The target is a DUF2796 domain-containing protein from an Alphaproteobacteria bacterium: MALVPAFFASSASAANHEHREHEAHAHGHGTLDIVVEGEMALIELRMPGVNVVGFEHAPKDDADHEAVQRALVPLQDGASVFVLTPKANCVIEQAAADISAVAHEDHHDDGQPGADEHGEPAADSGEEEHSELHATYQFRCGAPERLDRIETHLLEHLHDVEEIDVRVVTPTAQLATELHEGSTVVNLTR

The starting design is a 65-residue minibinder: MKRYPDTFVEPNPDGTYTVFGYDKDAEEPDFIRTVDTFEEAFEVRFELNPEDEIGRRFYEYLRSR

The two are predicted to dock like this:
Amino acid sequence: MALVPAFFASSASAANHEHREHEAHAHGHGTLDIVVEGEMALIELRMPGVNVVGFEHAPKDDADHEAVQRALVPLQDGASVFVLTPKANCVIEQAAADISAVAHEDHHDDGQPGADEHGEPAADSGEEEHSELHATYQFRCGAPERLDRIETHLLEHLHDVEEIDVRVVTPTAQLATELHEGSTVVNLTR
Amino acid sequence: MKRYPDTFVEPNPDGTYTVFGYDKDAEEPDFIRTVDTFEEAFEVRFELNPEDEIGRRFYEYLRSR
Repeated sequence: MALVPAFFASSASAANHEHREHEAHAHGHGTLDIVVEGEMALIELRMPGVNVVGFEHAPKDDADHEAVQRALVPLQDGASVFVLTPKANCVIEQAAADISAVAHEDHHDDGQPGADEHGEPAADSGEEEHSELHATYQFRCGAPERLDRIETHLLEHLHDVEEIDVRVVTPTAQLATELHEGSTVVNLTR
Repeated sequence: MKRYPDTFVEPNPDGTYTVFGYDKDAEEPDFIRTVDTFEEAFEVRFELNPEDEIGRRFYEYLRSR
């Protein structure tokens, strides 16, 4: 019935957002998505494998497998990586972190090929193999109305991070921010 | 079909939710739809991008509670 969405969408809220390039997985750049509603807080992290273990290829020998496990163990301890507002009484319910090979779609720089003459063979290759850390964390909070920030220790476990693009969605807010070297806090409210 | 690889949800002052999406390489988001509930907003996000893992997980949570 009240289908006048354009009026509500015309506020300046959309100006708070930046398009994240999901296809370009540049070294040093990751994403952190946070969604909070009710007692649930869900956090999802994606980072290039090189920023976690120092290489992107699939593990080739025992040393590589040990390096991967050594890097993943602290990231699987979600309550140590992310400390939610203490008075919100949050407990970790699920944490998972894994590094897996991903197909890199490095050709088709999404721009037009217009500035670059033809002359590039339509190579579907670029780098051989890439890896990505994918981690998810699920918290339940007994006093969710008090949850207003996350202290993050994530960067203590990563190498050569330039920027992590953060997006927070709650029933009352959509926020976008960035983490850089030395960042320790994500605000969940405006 | 899948033309919005990057979507987001903006809560409105009247308690509704508007879903926006960026086309590939777009500088400005497109308006997609305004819905009455947070659950519906995540349903729209997932419809626009089935690879949206956080949207999928949260949509499932909202349906199960």

The site combines a strand surface, where target Val35, Met40, Leu42 and Val169 lie among acidic residues, with the target's Pro171 loop and a histidine-rich stretch around its His19. The binder's helices face the strand surface, and its own first strands reach both loops. Nothing here comes from experiment: every structure and every effect on binding is a computational prediction. Each step alters the baseline, the best design so far.

Step 1 puts threonine in place of Asp6, serine in place of Val9 and tyrosine in place of Glu53. The predicted binding call is a large loss. No reliable bound arrangement emerges, so only the old contacts offer clues. Binder Val9 and Glu53 only graze the target, but Asp6, on the first strand, forms a salt bridge with target Arg167 that neutral threonine cannot keep.

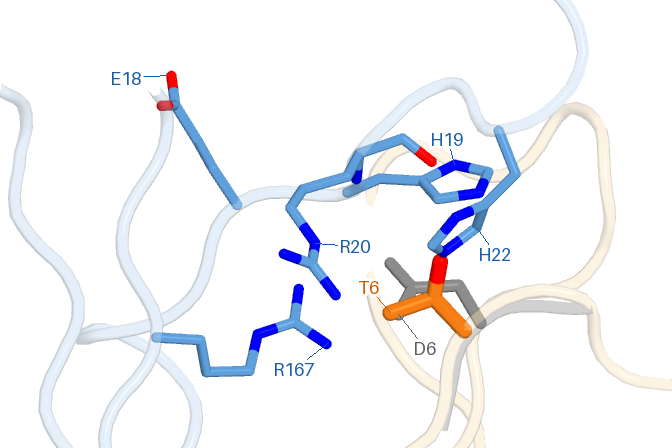
Threonine in place of Asp6, overlaid on the baseline near target His19, Arg20, His22 and Arg167, with the old side chain gray, the new one orange and target residues blue. Each close-up shows one of several predicted models, with close polar atoms joined by dashes; only those that persist from model to model count as bonds in the text.

Step 2 tries isoleucine in place of Tyr17, arginine in place of Glu53 and methionine in place of Phe58. The modelled grip loosens sharply, leaving no dependable pose. In the baseline, binder Tyr17 hydrogen-bonds to the backbone of target Pro171, which isoleucine's side chain cannot do, and Phe58 covers target Val35, Met40 and Leu42. The three effects cannot be separated.

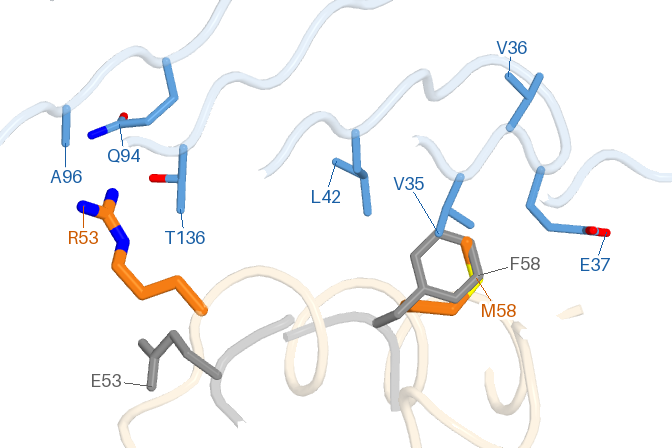
Methionine at 58 and arginine at 53, with target Val35, Glu37, Leu42 and Thr136.

Step 3 applies tryptophan in place of Phe20, glycine in place of Phe38 and lysine in place of Arg65. Binding is expected to be greatly reduced, and placement becomes uncertain. Binder Phe20 has no regular contact, and lysine keeps the charge that Arg65 pairs with target Glu37. Glycine seems the likeliest cost, since it removes a first-helix ring lying against target Val169, Thr170 and Pro171.

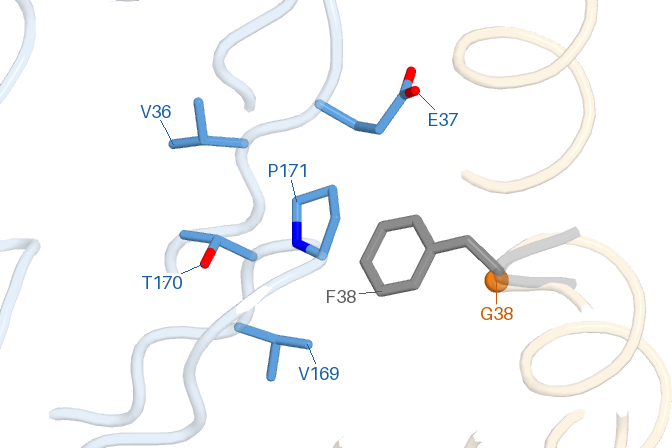
Glycine in place of Phe38, overlaid near target Glu37, Val169, Thr170 and Pro171.

Step 4 brings leucine in place of Phe8, methionine in place of Pro11 and isoleucine in place of Arg45. This variant is predicted to bind far worse, with no credible pose. Binder Arg45 lacks a steady partner, but Phe8 touches target His17 and Gln174, and Pro11 nestles against target Pro171 through Gln174. A long, flexible methionine may fit poorly where that compact ring sits.

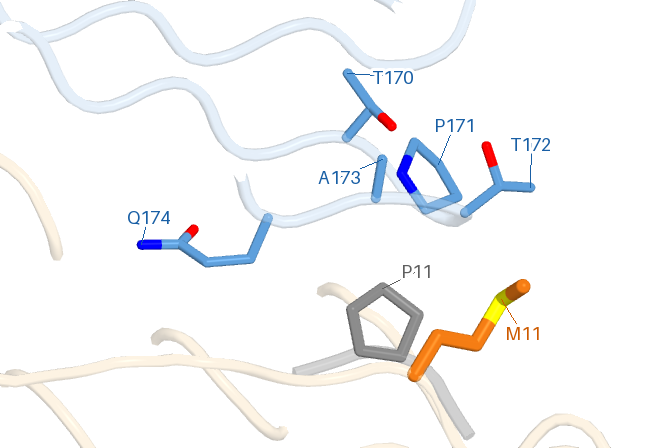
Methionine in place of Pro11, overlaid near target Pro171 through Gln174.

Step 5 sets methionine in place of Asn12, glutamate in place of Tyr22 and asparagine in place of Lys24. The computed takeaway is that binding deteriorates badly, and the binder finds no settled position. Of these binder residues, only Tyr22 is well engaged, lying against target Glu18 and His19. A glutamate there could be repelled by the acidic neighbor.

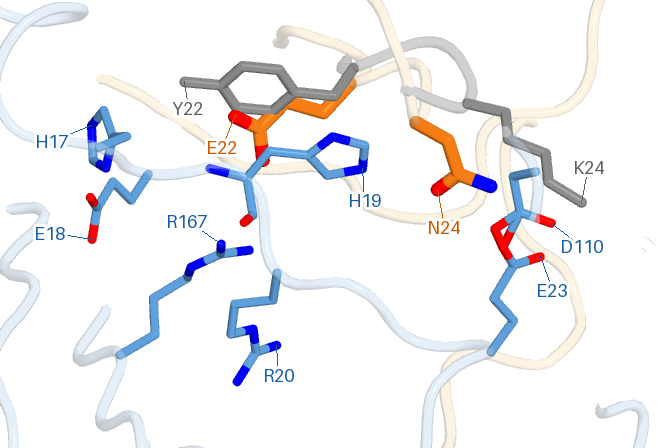
Glutamate at 22 and asparagine at 24, overlaid near target His17, Glu18, His19 and Glu23.

Step 6 has asparagine in place of Phe8, serine in place of Thr18 and methionine in place of Arg45. The predicted call is a loss, and the pose is unreliable. Only Phe8 among these binder residues steadily touches the target, so trading its broad ring for a small amide is a plausible cause.

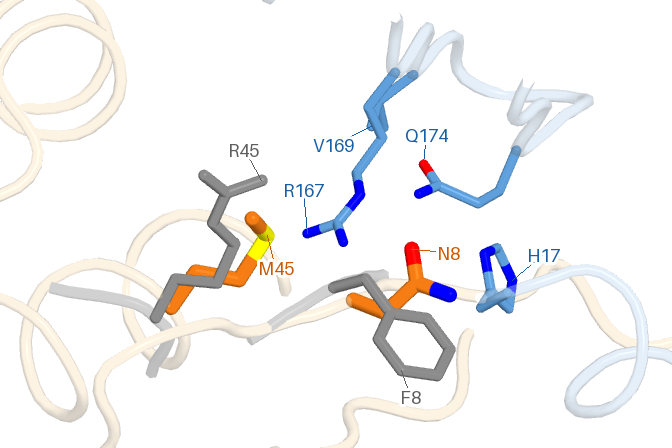
Asparagine at 8 and methionine at 45, overlaid near target His17, Arg167, Val169 and Gln174.

Step 7 puts lysine in place of Asp6, histidine in place of Phe38 and aspartate in place of Glu53. The computed grip loosens greatly, with no convincing complex. Lysine would bring a positive charge up to target Arg167, and histidine offers target Val169 and Pro171 a smaller, more polar ring. Either could hurt.

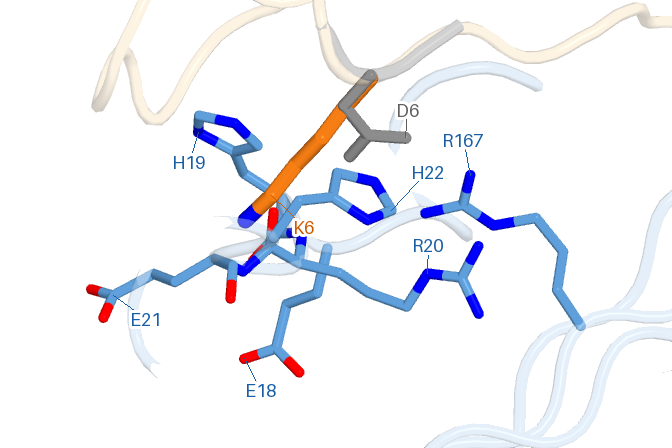
Lysine in place of Asp6, overlaid near target His19, Arg20, His22 and Arg167.

Step 8 applies phenylalanine in place of Thr16, methionine in place of Phe20 and leucine in place of Asp25. Predicted binding is much reduced, and no firm pose appears. The contacts do not explain this: binder Thr16 and Phe20 have no lasting partners, and removing Asp25 should ease repulsion from target Glu23.

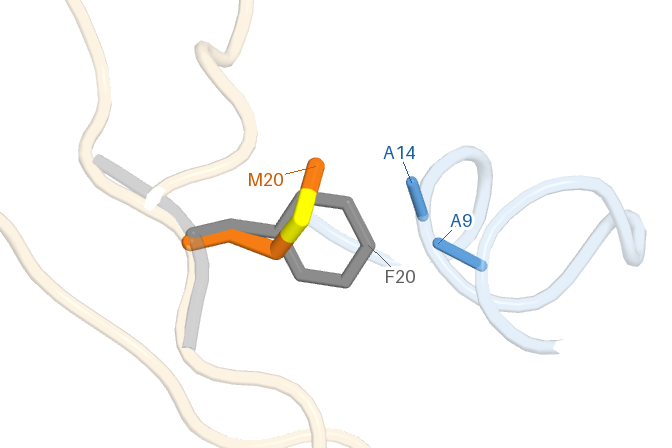
Methionine in place of Phe20, overlaid near target Ala9 and Ala14.

Step 9 tries tyrosine in place of Phe8, arginine in place of Thr18 and phenylalanine in place of Tyr61. The variant probably binds far worse, according to a model that cannot place it securely. Both aromatic changes keep their rings, including the one resting on target Met40, and binder Thr18 has no stable contact. The cause is unclear.

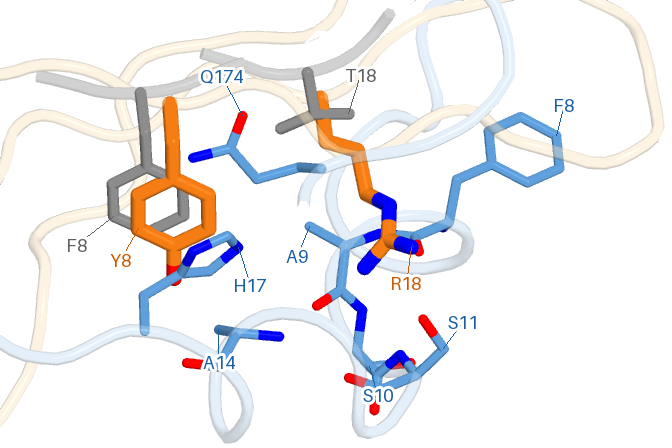
Tyrosine at 8 and arginine at 18, overlaid near target Ala14, His17 and Gln174.

Step 10 uses lysine in place of Asp6, valine in place of Glu10 and leucine in place of Phe58. The takeaway is a steep predicted decline in binding, without a trustworthy pose. The charge facing target Arg167 is again reversed, while the side chains meeting target Ser13 and the Val35 patch shrink. The recurring loss of binder Asp6 suggests that its salt bridge matters.

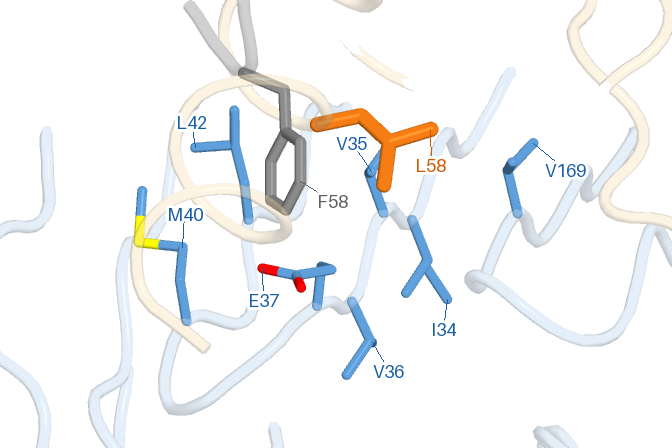
Leucine in place of Phe58, overlaid near target Val35, Glu37, Met40 and Leu42.

Step 11 brings alanine in place of Val9, glutamate in place of Phe38 and phenylalanine in place of Glu53. The computed call is a heavy loss, with the arrangement left unresolved. Binder positions 9 and 53 are marginal in the baseline, whereas glutamate at 38 would remove hydrophobic packing and put a like charge beside target Glu37.

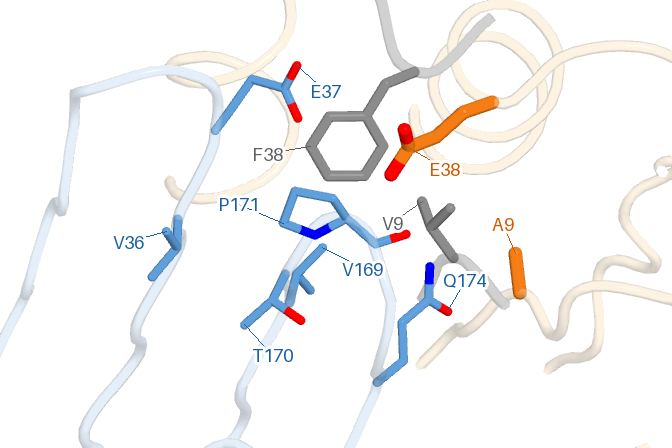
Glutamate at 38 and alanine at 9, with target Glu37, Val169, Pro171 and Gln174.

Step 12 sets glycine in place of Asp14 and tryptophan in place of both Arg57 and Phe58. The predicted grip loosens markedly, and no clear pose remains. Binder Asp14 sits in a loop without steady target contact, while Arg57 lies on target Leu42 and hydrogen-bonds to target Thr136. Adjacent tryptophans may be too bulky for this face of the second helix.

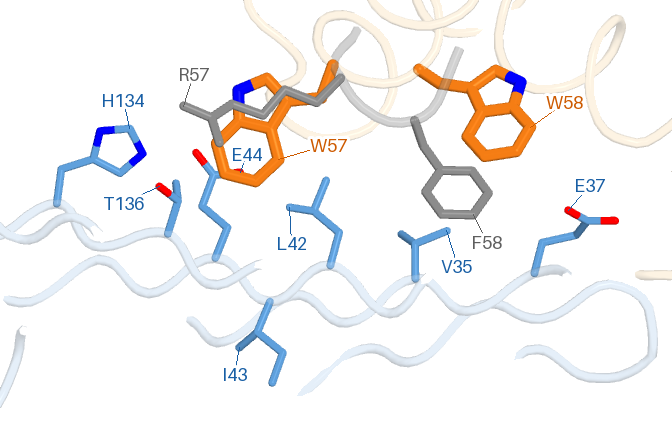
Tryptophans at 57 and 58, overlaid near target Val35, Leu42, Glu44 and Thr136.

Step 13 applies leucine in place of Val9, leucine in place of Ile54 and methionine in place of Phe58. Binding is predicted to be enhanced, and this becomes the baseline. Binder Leu9 packs against target Val169, which valine only brushed, perhaps because leucine reaches farther. Leu54 keeps isoleucine's contacts with target Asp33, Val35, Leu42 and Glu44, and Met58 still covers target Val35, Glu37, Met40 and Leu42. Binder Lys24 also gains a backbone hydrogen bond to target His19. No change earns sole credit, but methionine at 58, also present in step 2, is evidently acceptable in this company.

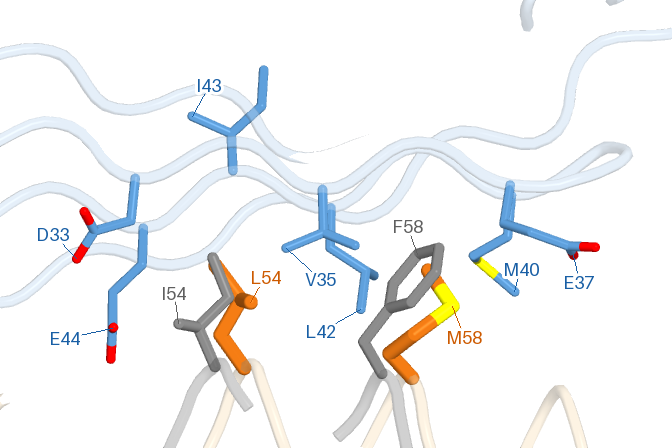
Leucine at 54 and methionine at 58, with target Asp33, Val35, Met40, Leu42 and Glu44.

Step 14 tries isoleucine in place of Leu9, arginine in place of Lys24 and leucine in place of Ala26. The variant is expected to bind worse. Binder Ile9 merely skims target Val169, as valine did, suggesting that leucine's shape matters as well as its size. Arg24 loses the backbone bond to target His19, Leu26 finds no steady partner, and binder Tyr22 loses its bond to target His17.

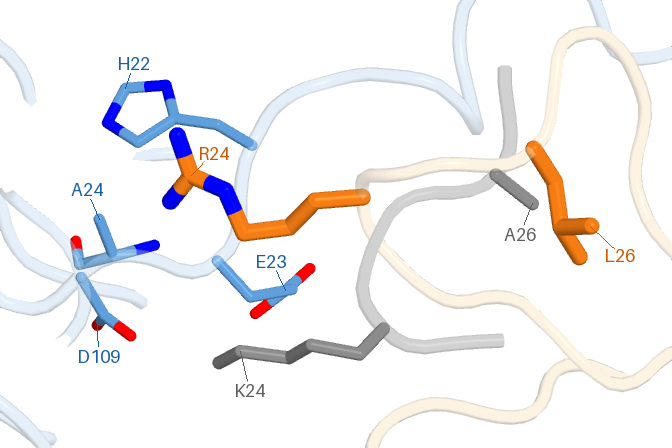
Arginine at 24 and leucine at 26, with target His22, Glu23 and Ala24.

Step 15 puts leucine in place of Asp23, tryptophan in place of Glu27 and tyrosine in place of Phe42. The modelled takeaway is that binding deteriorates severely, with no assured pose. The two binder loop residues have little target contact to lose. Phe42 rests on target Val35, where an added hydroxyl might be buried without a partner.

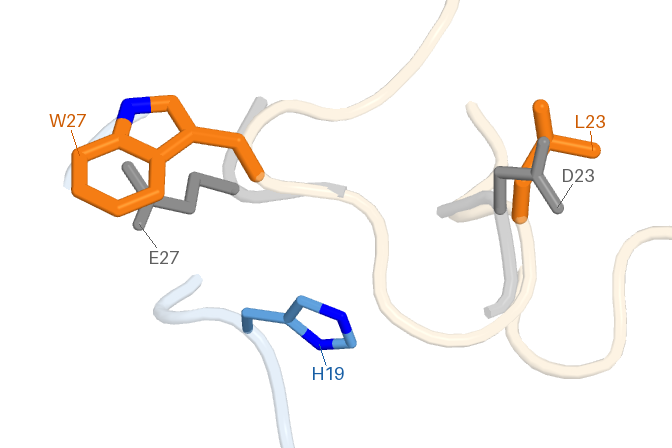
Tryptophan at 27 and leucine at 23, overlaid near target His19.

Step 16 has glutamate in place of Lys24, leucine in place of Val44 and isoleucine in place of Gly55. The predicted call is a gain, and all three carry forward. The contacts explain little: binder Glu24 gives up the backbone bond to target His19, and neither Leu44 nor Ile55 steadily meets the target. Binder Phe38 picks up target Val35, but it also did so in step 14. The larger side chains may instead steady the binder's helices.

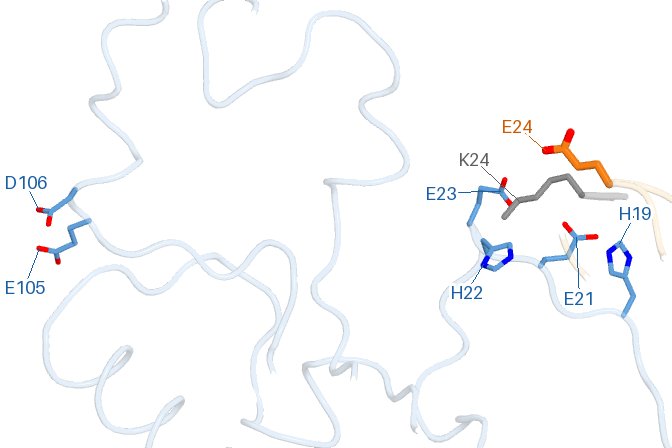
Glutamate in place of Lys24, with target His19, Glu21, His22 and Glu23.

Step 17 brings glutamate in place of both Asp23 and Asp30, and serine in place of Asp52. The computed grip tightens, making this the baseline. Binder Asp52 sits close to target Glu44, so neutral serine plausibly relieves repulsion. Neither new glutamate holds a target contact. Binder Glu10 and Pro11 gain packing on target Gln174, and Glu53 on target Thr136. Hydrogen bonds to the backbone of target His17, His19 and Arg20 disappear, suggesting that they are individually dispensable.

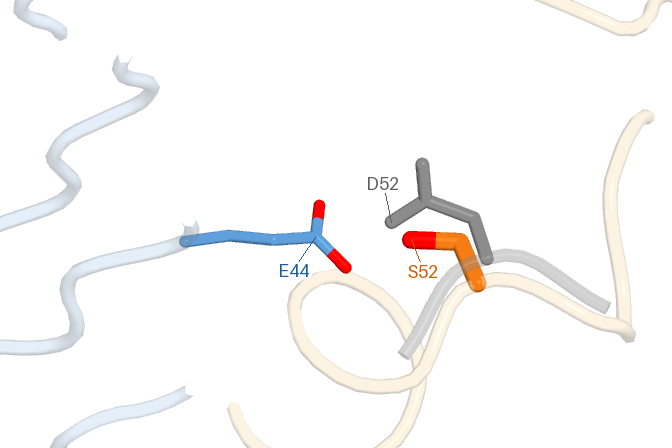
Serine in place of Asp52, with target Glu44.

Step 18 applies lysine in place of Phe38, glutamine in place of Glu53 and glutamine in place of Arg57. Predicted binding is greatly reduced. Binder Lys38 forms a salt bridge with target Glu37 but abandons the packing on target Thr170 and Pro171. Both glutamines disengage, forfeiting Glu53's contact with target Thr136 and Arg57's hydrogen bonds to target Gln94 and Gln138. The binder shifts, and its Pro11 slips off target Pro171 and Thr172. The new charge pair apparently cannot compensate.

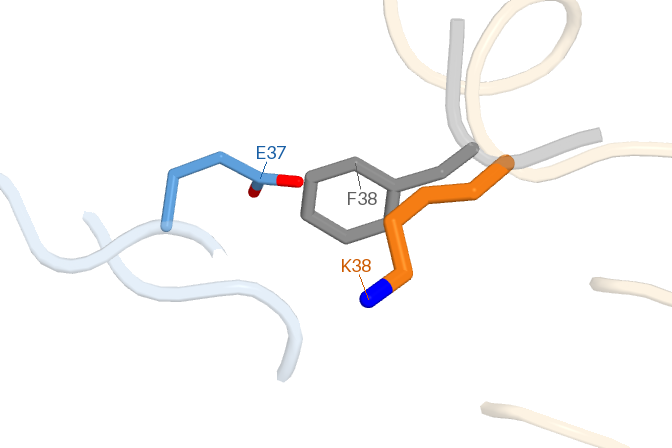
Lysine in place of Phe38, with target Glu37.

The best design combines steps 13, 16 and 17, and is predicted to bind far better than the start, with a confidently modelled interface: MKRYPDTFLEPNPDGTYTVFGYEEDAEEPEFIRTVDTFEEAFELRFELNPESELIRRMYEYLRSR

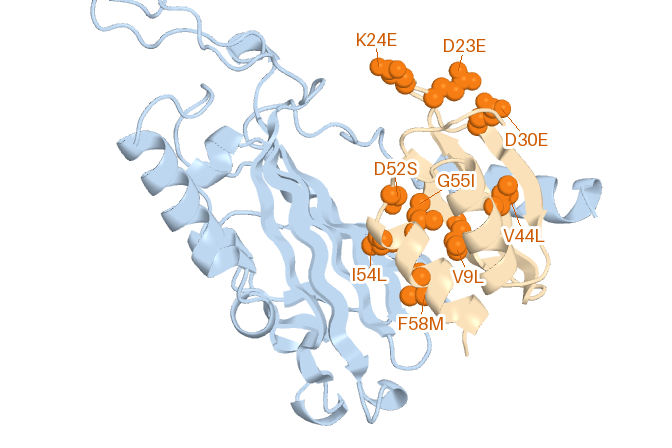
The final complex, with the target pale blue, the binder pale orange and side chains that differ from the start as orange spheres.

For this target, the predictions favor hydrophobic cover of its Val35, Met40 and Leu42 by binder Phe42, Leu54, Met58 and Tyr61, with Leu9 reaching its Val169. Against the target's Pro171 loop, they favor a compact proline at 11, a hydrogen-bonding tyrosine at 17 and phenylalanine at 38. Around this core, they favor binder Asp6 and Phe8 at target Arg167, Arg57 reaching target Gln94 and Gln138, Arg65 paired with target Glu37, and a neutral residue at 52 beside target Glu44. They disfavor lysine at 6, glycine or polar residues at 38, and paired tryptophans at 57 and 58. Because the changes always come in groups, each of these preferences remains an inference.